The target is a barstar family protein from Actinomycetes.

Target sequence: MPDQSDPVVPSWLRVSADPPARDSAVLAGAGSRTRAALFTEWAARLDFPDYFGRNWDAFEECLTDLVAERPRTLVVTDAAELLADEPPEQFGILLGVLGTVAAGAADPTAGPALRVLLHPGPAGPDALRRRIGAALS

Starting minibinder sequence: MPTAKDLRRAERHVARAERKYQLAKQGKPVPVKDDTPEYANMTPEEKQKYLLELYQARLAALRAARQ

Folding the sequences together gives this model.
């Protein structure tokens, strides 16, 4: 049996190279290396309002509005690059925001309000899974 | 010029901020994700009141711009 010490990835989050479903929003991890670039990329791709305040609390509110219309799946390409030029705590804040939004389903029996698929880069999924585990601990 | 969609989203943001403020007044936990110097000397209730007032001001500005 494998060692049970491996980090547990939440049910709303997957690391996989699976192709995006037709109705998924695709976000460029390569365009999201800093917090400012992430806010620009995600606001454009997810149609956040022009008055989006470009901070994490505002980002959470905009995502909450998005999933209130219907559940969403986000696919992040080159996901190892997410916030790679920021202190590691910023990635933890991103995952915390996404988890809060995912848990906000109007009907919890329908699954999470938000699902996020992270495409690993050329280094493969293991480094990304370790980064996720460190951010969630 | 703000659209009707912009106003509806801003109204939802105010409504959620009002609920968070009421929870904080009851002493219930309401996490704040940003770490900004303005928060350093605020209680949890003060943080939520500050955010409510910010969203109310943004909504008022959007309403004024549509007139």
């Amino acid at each position: 049996m494998p060692d049970q010490s491996d980090p547990v990835v939440p049910s709303w989050l997957r690391v996989s190279a699976d192709p995006p479903a037709r109705d998924s929003a695709v976000l460029a991890g390569a365009g999201s290396r800093t917090r400012a670039a992430l806010f620009t990329e995600w606001a454009a791709r997810l149609d956040f309002p022009d008055y989006f305040g470009r901070n994490w609390d505002a980002f959470e509110e905009c995502l909450t509005d998005l999933v209130a219309e219907r559940p969403r799946t986000l696919v992040v390409t080159d996901a190892a690059e997410l916030l790679a030029d920021e202190p590691p705590e910023q990635f933890g804040i991103l995952l915390g925001v996404l988890g809060t939004v995912a848990a906000g389903a109007a009907d919890p029996t329908a699954g999470p309000a938000l699902r996020v698929l992270l495409h690993p880069g050329p280094a493969g999924p293991d480094a990304l899974r370790r980064r996720i585990g460190a951010a969630l601990s | 010029m703000p659209t009707a969609k912009d106003l509806r989203r801003a109204e939802r943001h105010v409504a959620r901020a009002e609920r968070k403020y009421q929870l904080a007044k009851q002493g219930k936990p309401v996490p704040v994700k940003d770490d900004t110097p303005e928060y350093a000397n605020m209680t949890p209730e003060e943080k939520q009141k500050y955010l409510l007032e910010l969203y109310q001001a943004r909504l008022a500005a959007l309403r004024a711009a549509r007139q």

All structures and binding effects described here are inferred by computation, not measured.

## Candidate 1

The binder loop mutation p.Lys33Met is predicted to bind worse. Lys33 forms a salt bridge with target Glu60, lies against Val97 and hydrogen-bonds to Asp57 through its own backbone. Methionine yields no reliable pose, suggesting that a long side chain without the charge is not enough.

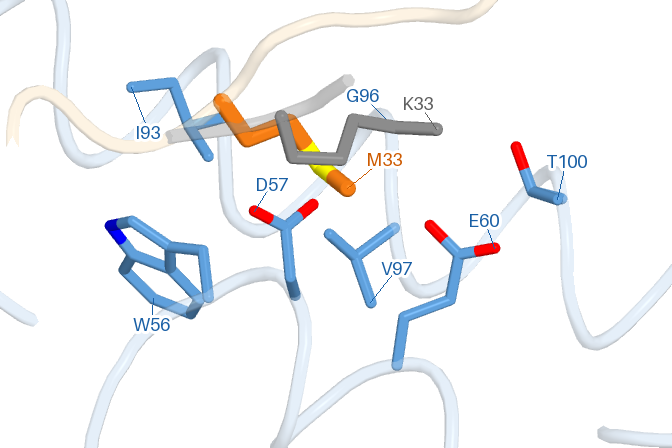
Binder p.Lys33Met, old side chain gray and new orange, with target residues including Asp57, Glu60 and Val97 in blue. Throughout, dashed lines are the polar contacts of just the one model drawn; a bond that most other predictions lack is treated as absent in the text.

## Candidate 2

Predicted affinity falls with p.Lys20His, in the binder's first helix. Lysine pairs with target Glu61, which the shorter, mostly neutral histidine probably cannot do as well. The mutant has no dependable pose to confirm this.

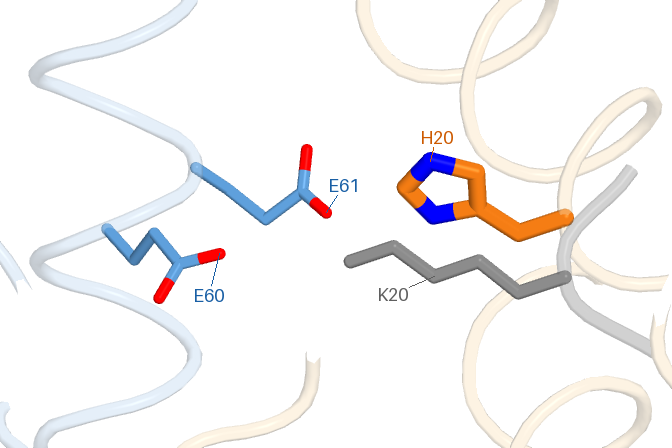
Binder p.Lys20His beside target Glu60 and Glu61.

## Candidate 3

In the binder's second helix, p.Tyr55Asn leaves the prediction about level. Tyrosine only grazes target Ala58 and Glu61, and asparagine makes no lasting contact, so little seems to be lost. The starting design remains the parent sequence.

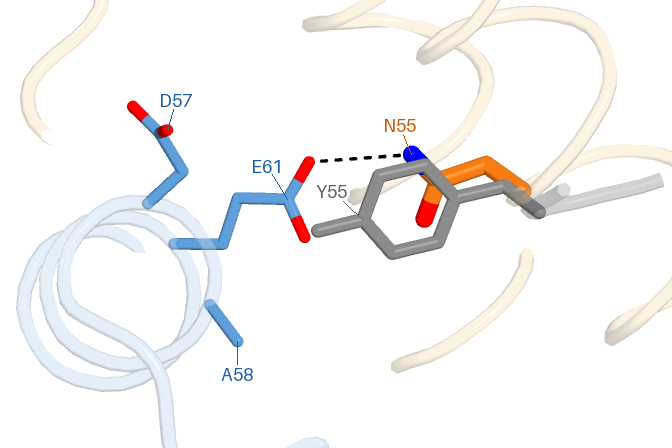
Binder p.Tyr55Asn with target Asp57, Ala58 and Glu61.

## Candidate 4

Further along that helix, p.Arg58Ile ranks far higher. Arginine hardly reaches target Tyr51, whereas isoleucine settles against it, and binder Lys33 gains contact with target Trp56. A compact hydrophobic side chain plausibly suits the aromatic ring better than a flexible, charged one. Ile58 joins the parent sequence.

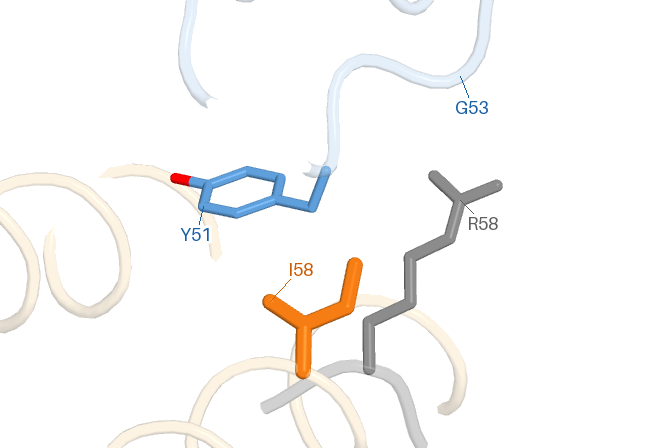
Binder p.Arg58Ile near target Tyr51 and Gly53.

## Candidate 5

The predicted effect of p.Tyr55Phe is strongly negative. In the new parent sequence, binder Tyr55 rests against target Tyr51. Phenylalanine lacks only the hydroxyl, yet the complex cannot be modelled with confidence. The contacts do not explain so large a drop.

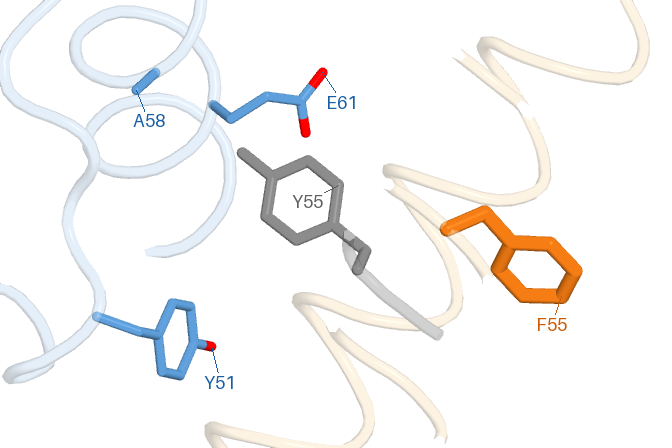
Binder p.Tyr55Phe overlaid on the parent pose, with target Tyr51, Ala58 and Glu61.

## Candidate 6

At the same position, p.Tyr55Leu comes out far behind in the prediction. Leucine replaces the ring that meets target Tyr51, and no trustworthy pose emerges. Hydrophobicity alone appears insufficient in this background.

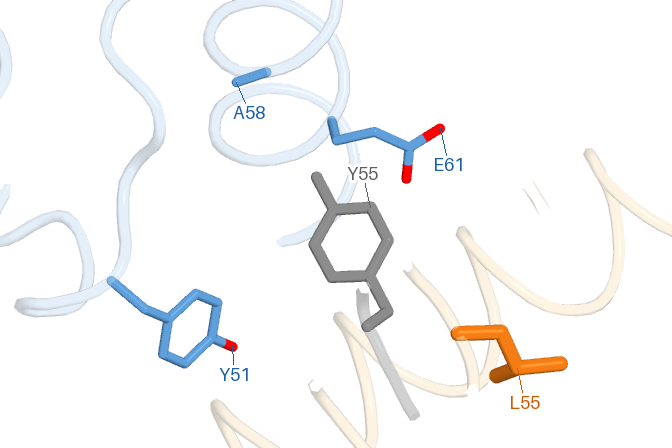
Binder p.Tyr55Leu overlaid on the parent pose, with target Tyr51, Ala58 and Glu61.

## Candidate 7

With p.Tyr55Gln, predicted affinity falls sharply. Glutamine makes no stable contact, and binder His13 loses its packing and hydrogen bond with target Tyr51, bonding to Asp65 instead. Since asparagine is tolerated before Ile58 arrives, the importance of binder Tyr55 seems to depend on its neighbours.

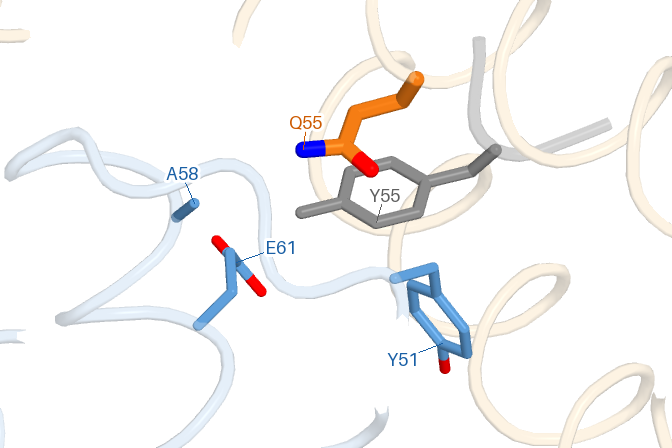
Binder p.Tyr55Gln with target Tyr51, Ala58 and Glu61.

## Candidate 8

Back in the binder loop, p.Val32Asn ranks lower. Both side chains merely brush target Asp57, but binder Lys33 loses contact with target Trp56. A nonpolar residue here may help position the loop.

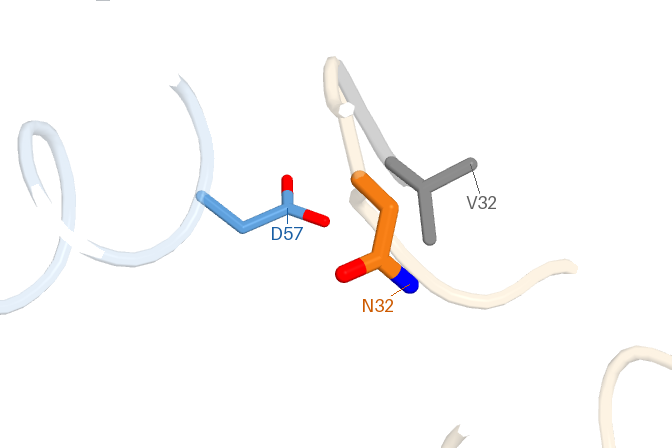
Binder p.Val32Asn beside target Asp57.

## Candidate 9

The first-helix mutation p.Arg9Gln has a negative predicted effect. Glutamine keeps arginine's packing against target Pro49 and Asp65 but loses the hydrogen bond to the Asp47 backbone, perhaps for lack of reach. A new hydrogen bond from binder His13 to target Asp65 apparently does not compensate.

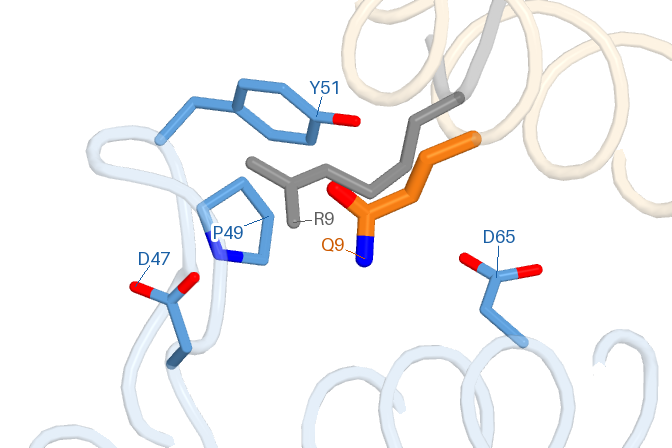
Binder p.Arg9Gln with target Asp47, Pro49, Tyr51 and Asp65.

## Candidate 10

Near the binder's N-terminus, p.Lys5Ala ranks about the same and is not kept. Lysine only skims target Glu69 in this parent sequence, so it looks dispensable. Alanine has no persistent contact, while binder Arg16 gains a hydrogen bond to the backbone of target Glu61.

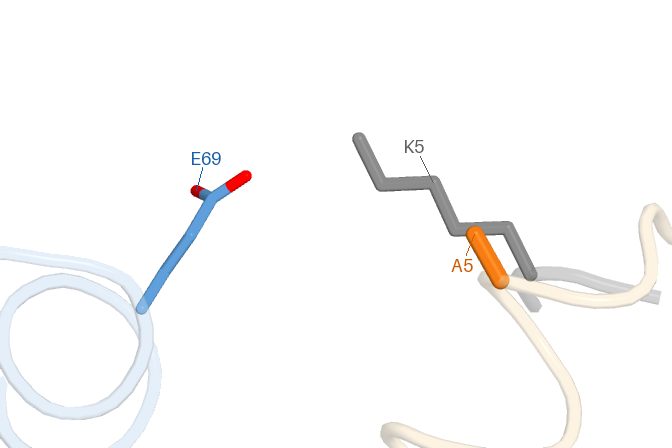
Binder p.Lys5Ala near target Glu69.

## Candidate 11

Together, p.Arg9Ser, p.Arg12His and p.Lys47Glu are predicted to bind far worse. In the parent sequence, Arg9 bonds to the backbone of target Asp47, while binder Arg12 and second-helix Lys47 form salt bridges with target Asp65 and Asp57, respectively. The mutant has no reliable pose. Losing positive charge opposite an acidic surface is a likely cause, though no single mutation can be blamed.

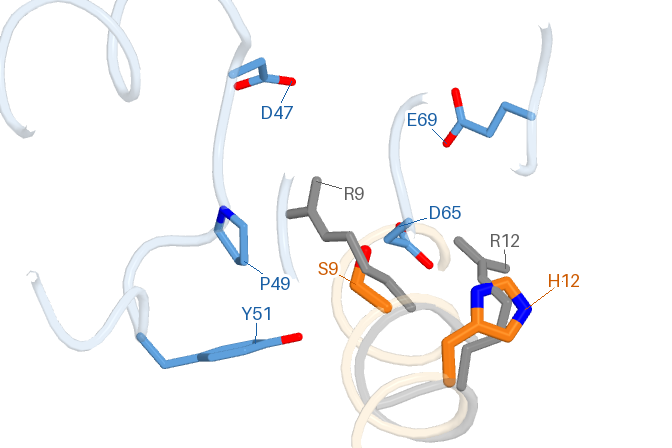
Binder p.Arg9Ser and p.Arg12His overlaid on the parent pose, with target residues including Asp47, Pro49 and Asp65.

## Candidate 12

In the first helix, p.Ala10Phe ranks far lower. The binder's small alanine sits against target Tyr51, and phenylalanine gives no convincing pose. There is probably no room for another ring.

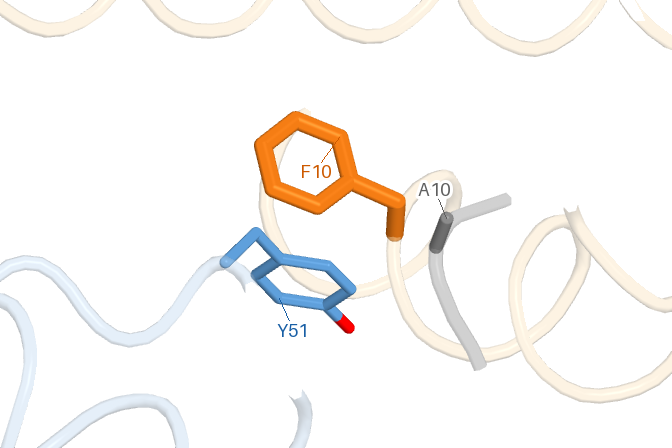
Binder p.Ala10Phe beside target Tyr51.

## Candidate 13

Predicted affinity rises with the loop mutation p.Val32Leu. Where valine scarcely meets target Asp57, leucine lies against it, plausibly because it reaches further while staying nonpolar. Leu32 is carried forward.

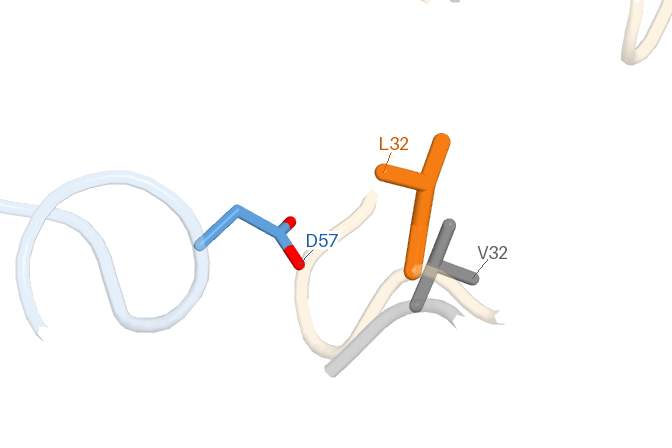
Binder p.Val32Leu beside target Asp57.

## Candidate 14

Nearby in the loop, p.Asp34Ile has a strongly negative predicted effect. Although close to the like charge of target Asp57, the binder's aspartate forms a salt bridge with target Arg35, contacts Asn55 and Trp56, and hydrogen-bonds to the Trp56 backbone. Isoleucine keeps only the bond from its own backbone to Asp57. Binder Arg16 also loses its salt bridge to target Asp65, and binder Leu32 its packing, so the disruption appears to spread.

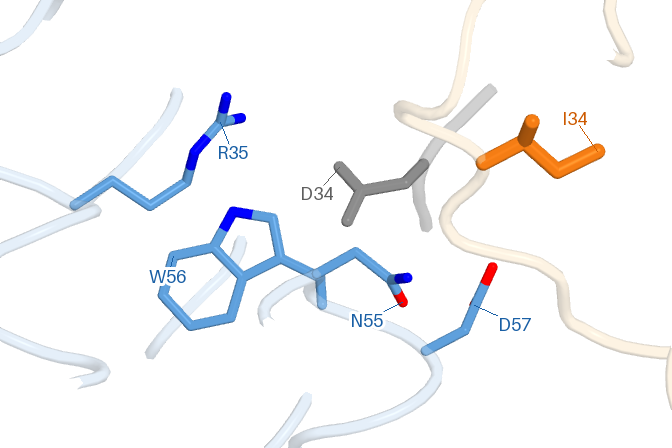
Binder p.Asp34Ile with target Arg35, Asn55, Trp56 and Asp57.

## Candidate 15

With Leu32 now in the binder, p.Tyr55Phe comes out ahead in the prediction and enters the parent sequence. The ring's contact moves from target Tyr51 to Glu61, as does the hydrogen bond from binder His13. Binder Arg9 stops packing against target Asp65, and binder Asp34 no longer sits near the charge of target Asp57. This mutation ranks far lower in candidate 5, so Leu32 presumably makes a different arrangement accessible.

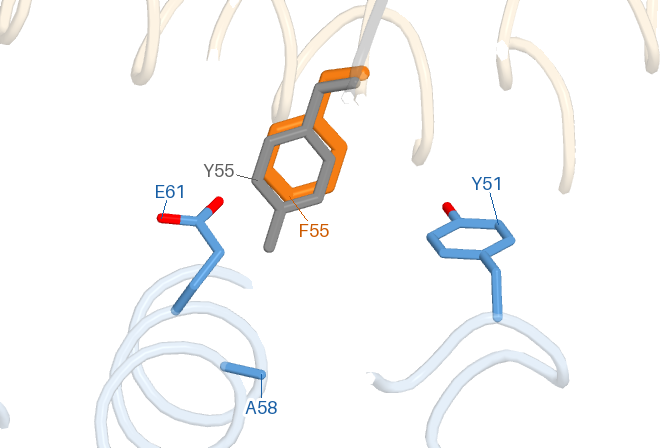
Binder p.Tyr55Phe with target Tyr51, Ala58 and Glu61.

## Candidate 16

On the updated parent sequence, p.Asp34Ile is predicted to bind far worse. Binder Asp34 now only hydrogen-bonds through its backbone to target Asp57, yet isoleucine leaves the pose uncertain. That contact alone does not explain the loss.

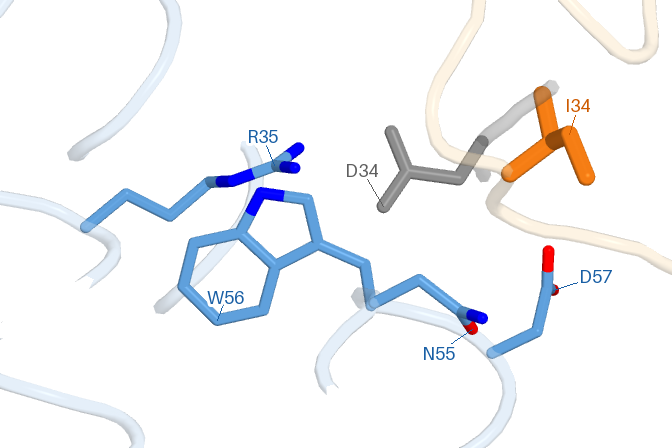
Binder p.Asp34Ile near target Arg35, Asn55, Trp56 and Asp57.

## Candidate 17

Combining p.Asp34Ile and p.Asn41Gly in the loop with p.Leu51Val in the second helix has a positive predicted effect, and all three are kept. The pose shifts. Binder Ile34 now nestles against target Trp56 and Asp57, and binder Val51 meets Asp57 where leucine has no stable contact. Position 41 has no lasting target contact with either side chain.

The backbones of binder Asp6 and Ala10 gain hydrogen bonds to target Tyr51, which Asp6 also leans against. Binder His13 gives up its packing with target Tyr51 and Asp65 and its hydrogen bond to Glu61. Since p.Asp34Ile alone ranks far lower, one or both companions probably help accommodate it, but their contributions cannot be separated.

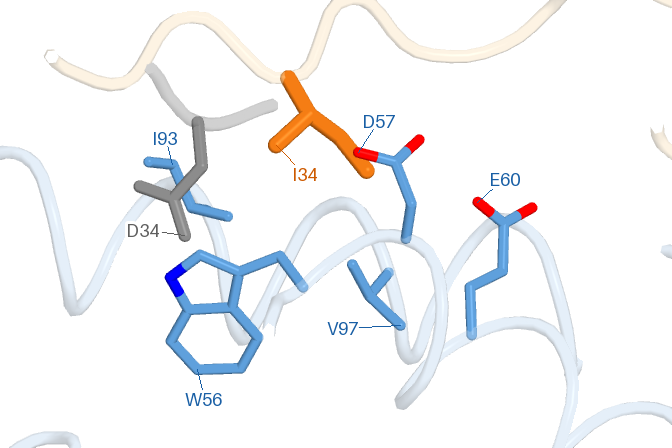
Binder p.Asp34Ile, with the old binder overlaid on the new pose, near target Trp56, Asp57, Glu60, Ile93 and Val97.

## Candidate 18

Predicted affinity is essentially unchanged by p.Leu54Ser in the second helix, and the parent sequence stands. Leucine only grazes target Asn55 and serine makes no steady contact, which suggests a peripheral position.

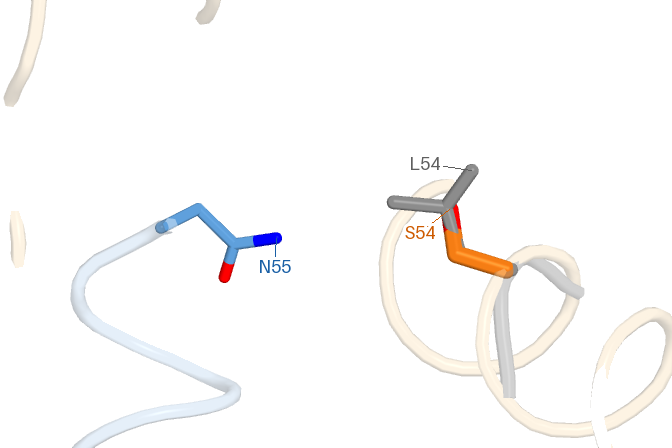
Binder p.Leu54Ser beside target Asn55.

## What the predictions favor

Candidate 17 is the best design overall and is predicted to bind far better than the start, with a confidently modelled interface. It carries p.Val32Leu, p.Asp34Ile, p.Asn41Gly, p.Leu51Val, p.Tyr55Phe and p.Arg58Ile.

Final sequence: MPTAKDLRRAERHVARAERKYQLAKQGKPVPLKIDTPEYAGMTPEEKQKYVLELFQAILAALRAARQ

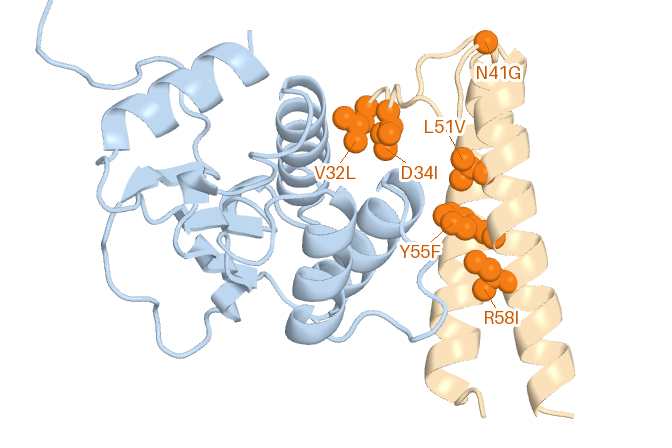
The final complex, target pale blue and binder pale orange, with side chains that differ from the start as orange spheres.

The predictions favor long, positive side chains facing the target's acidic surface. Binder Arg12, Arg16 and Lys20 pair with the patch of target Glu60, Glu61 and Asp65, binder Lys47 pairs with target Asp57, and binder Arg9 reaches the backbone of target Asp47. Binder Glu38 supplies the opposite charge for target Arg35.

Around target Tyr51, they favor close packing from binder Asp6, a small Ala10, and aliphatic Ile58 and Leu62. Nonpolar binder Leu32 ends up against target Gly96, Val97 and Thr100, while binder Ile34, Val51, Phe55 and the hydrogen-bonding Tyr39 gather around target Asp57.

In the binder, they disfavor removing the positive charge at positions 9, 20 or 33, a bulky ring at 10, asparagine at 32, and leucine or glutamine at 55. Ile34 and Phe55 should not be transplanted alone: each ranks far lower in an earlier background and is favored only alongside other mutations.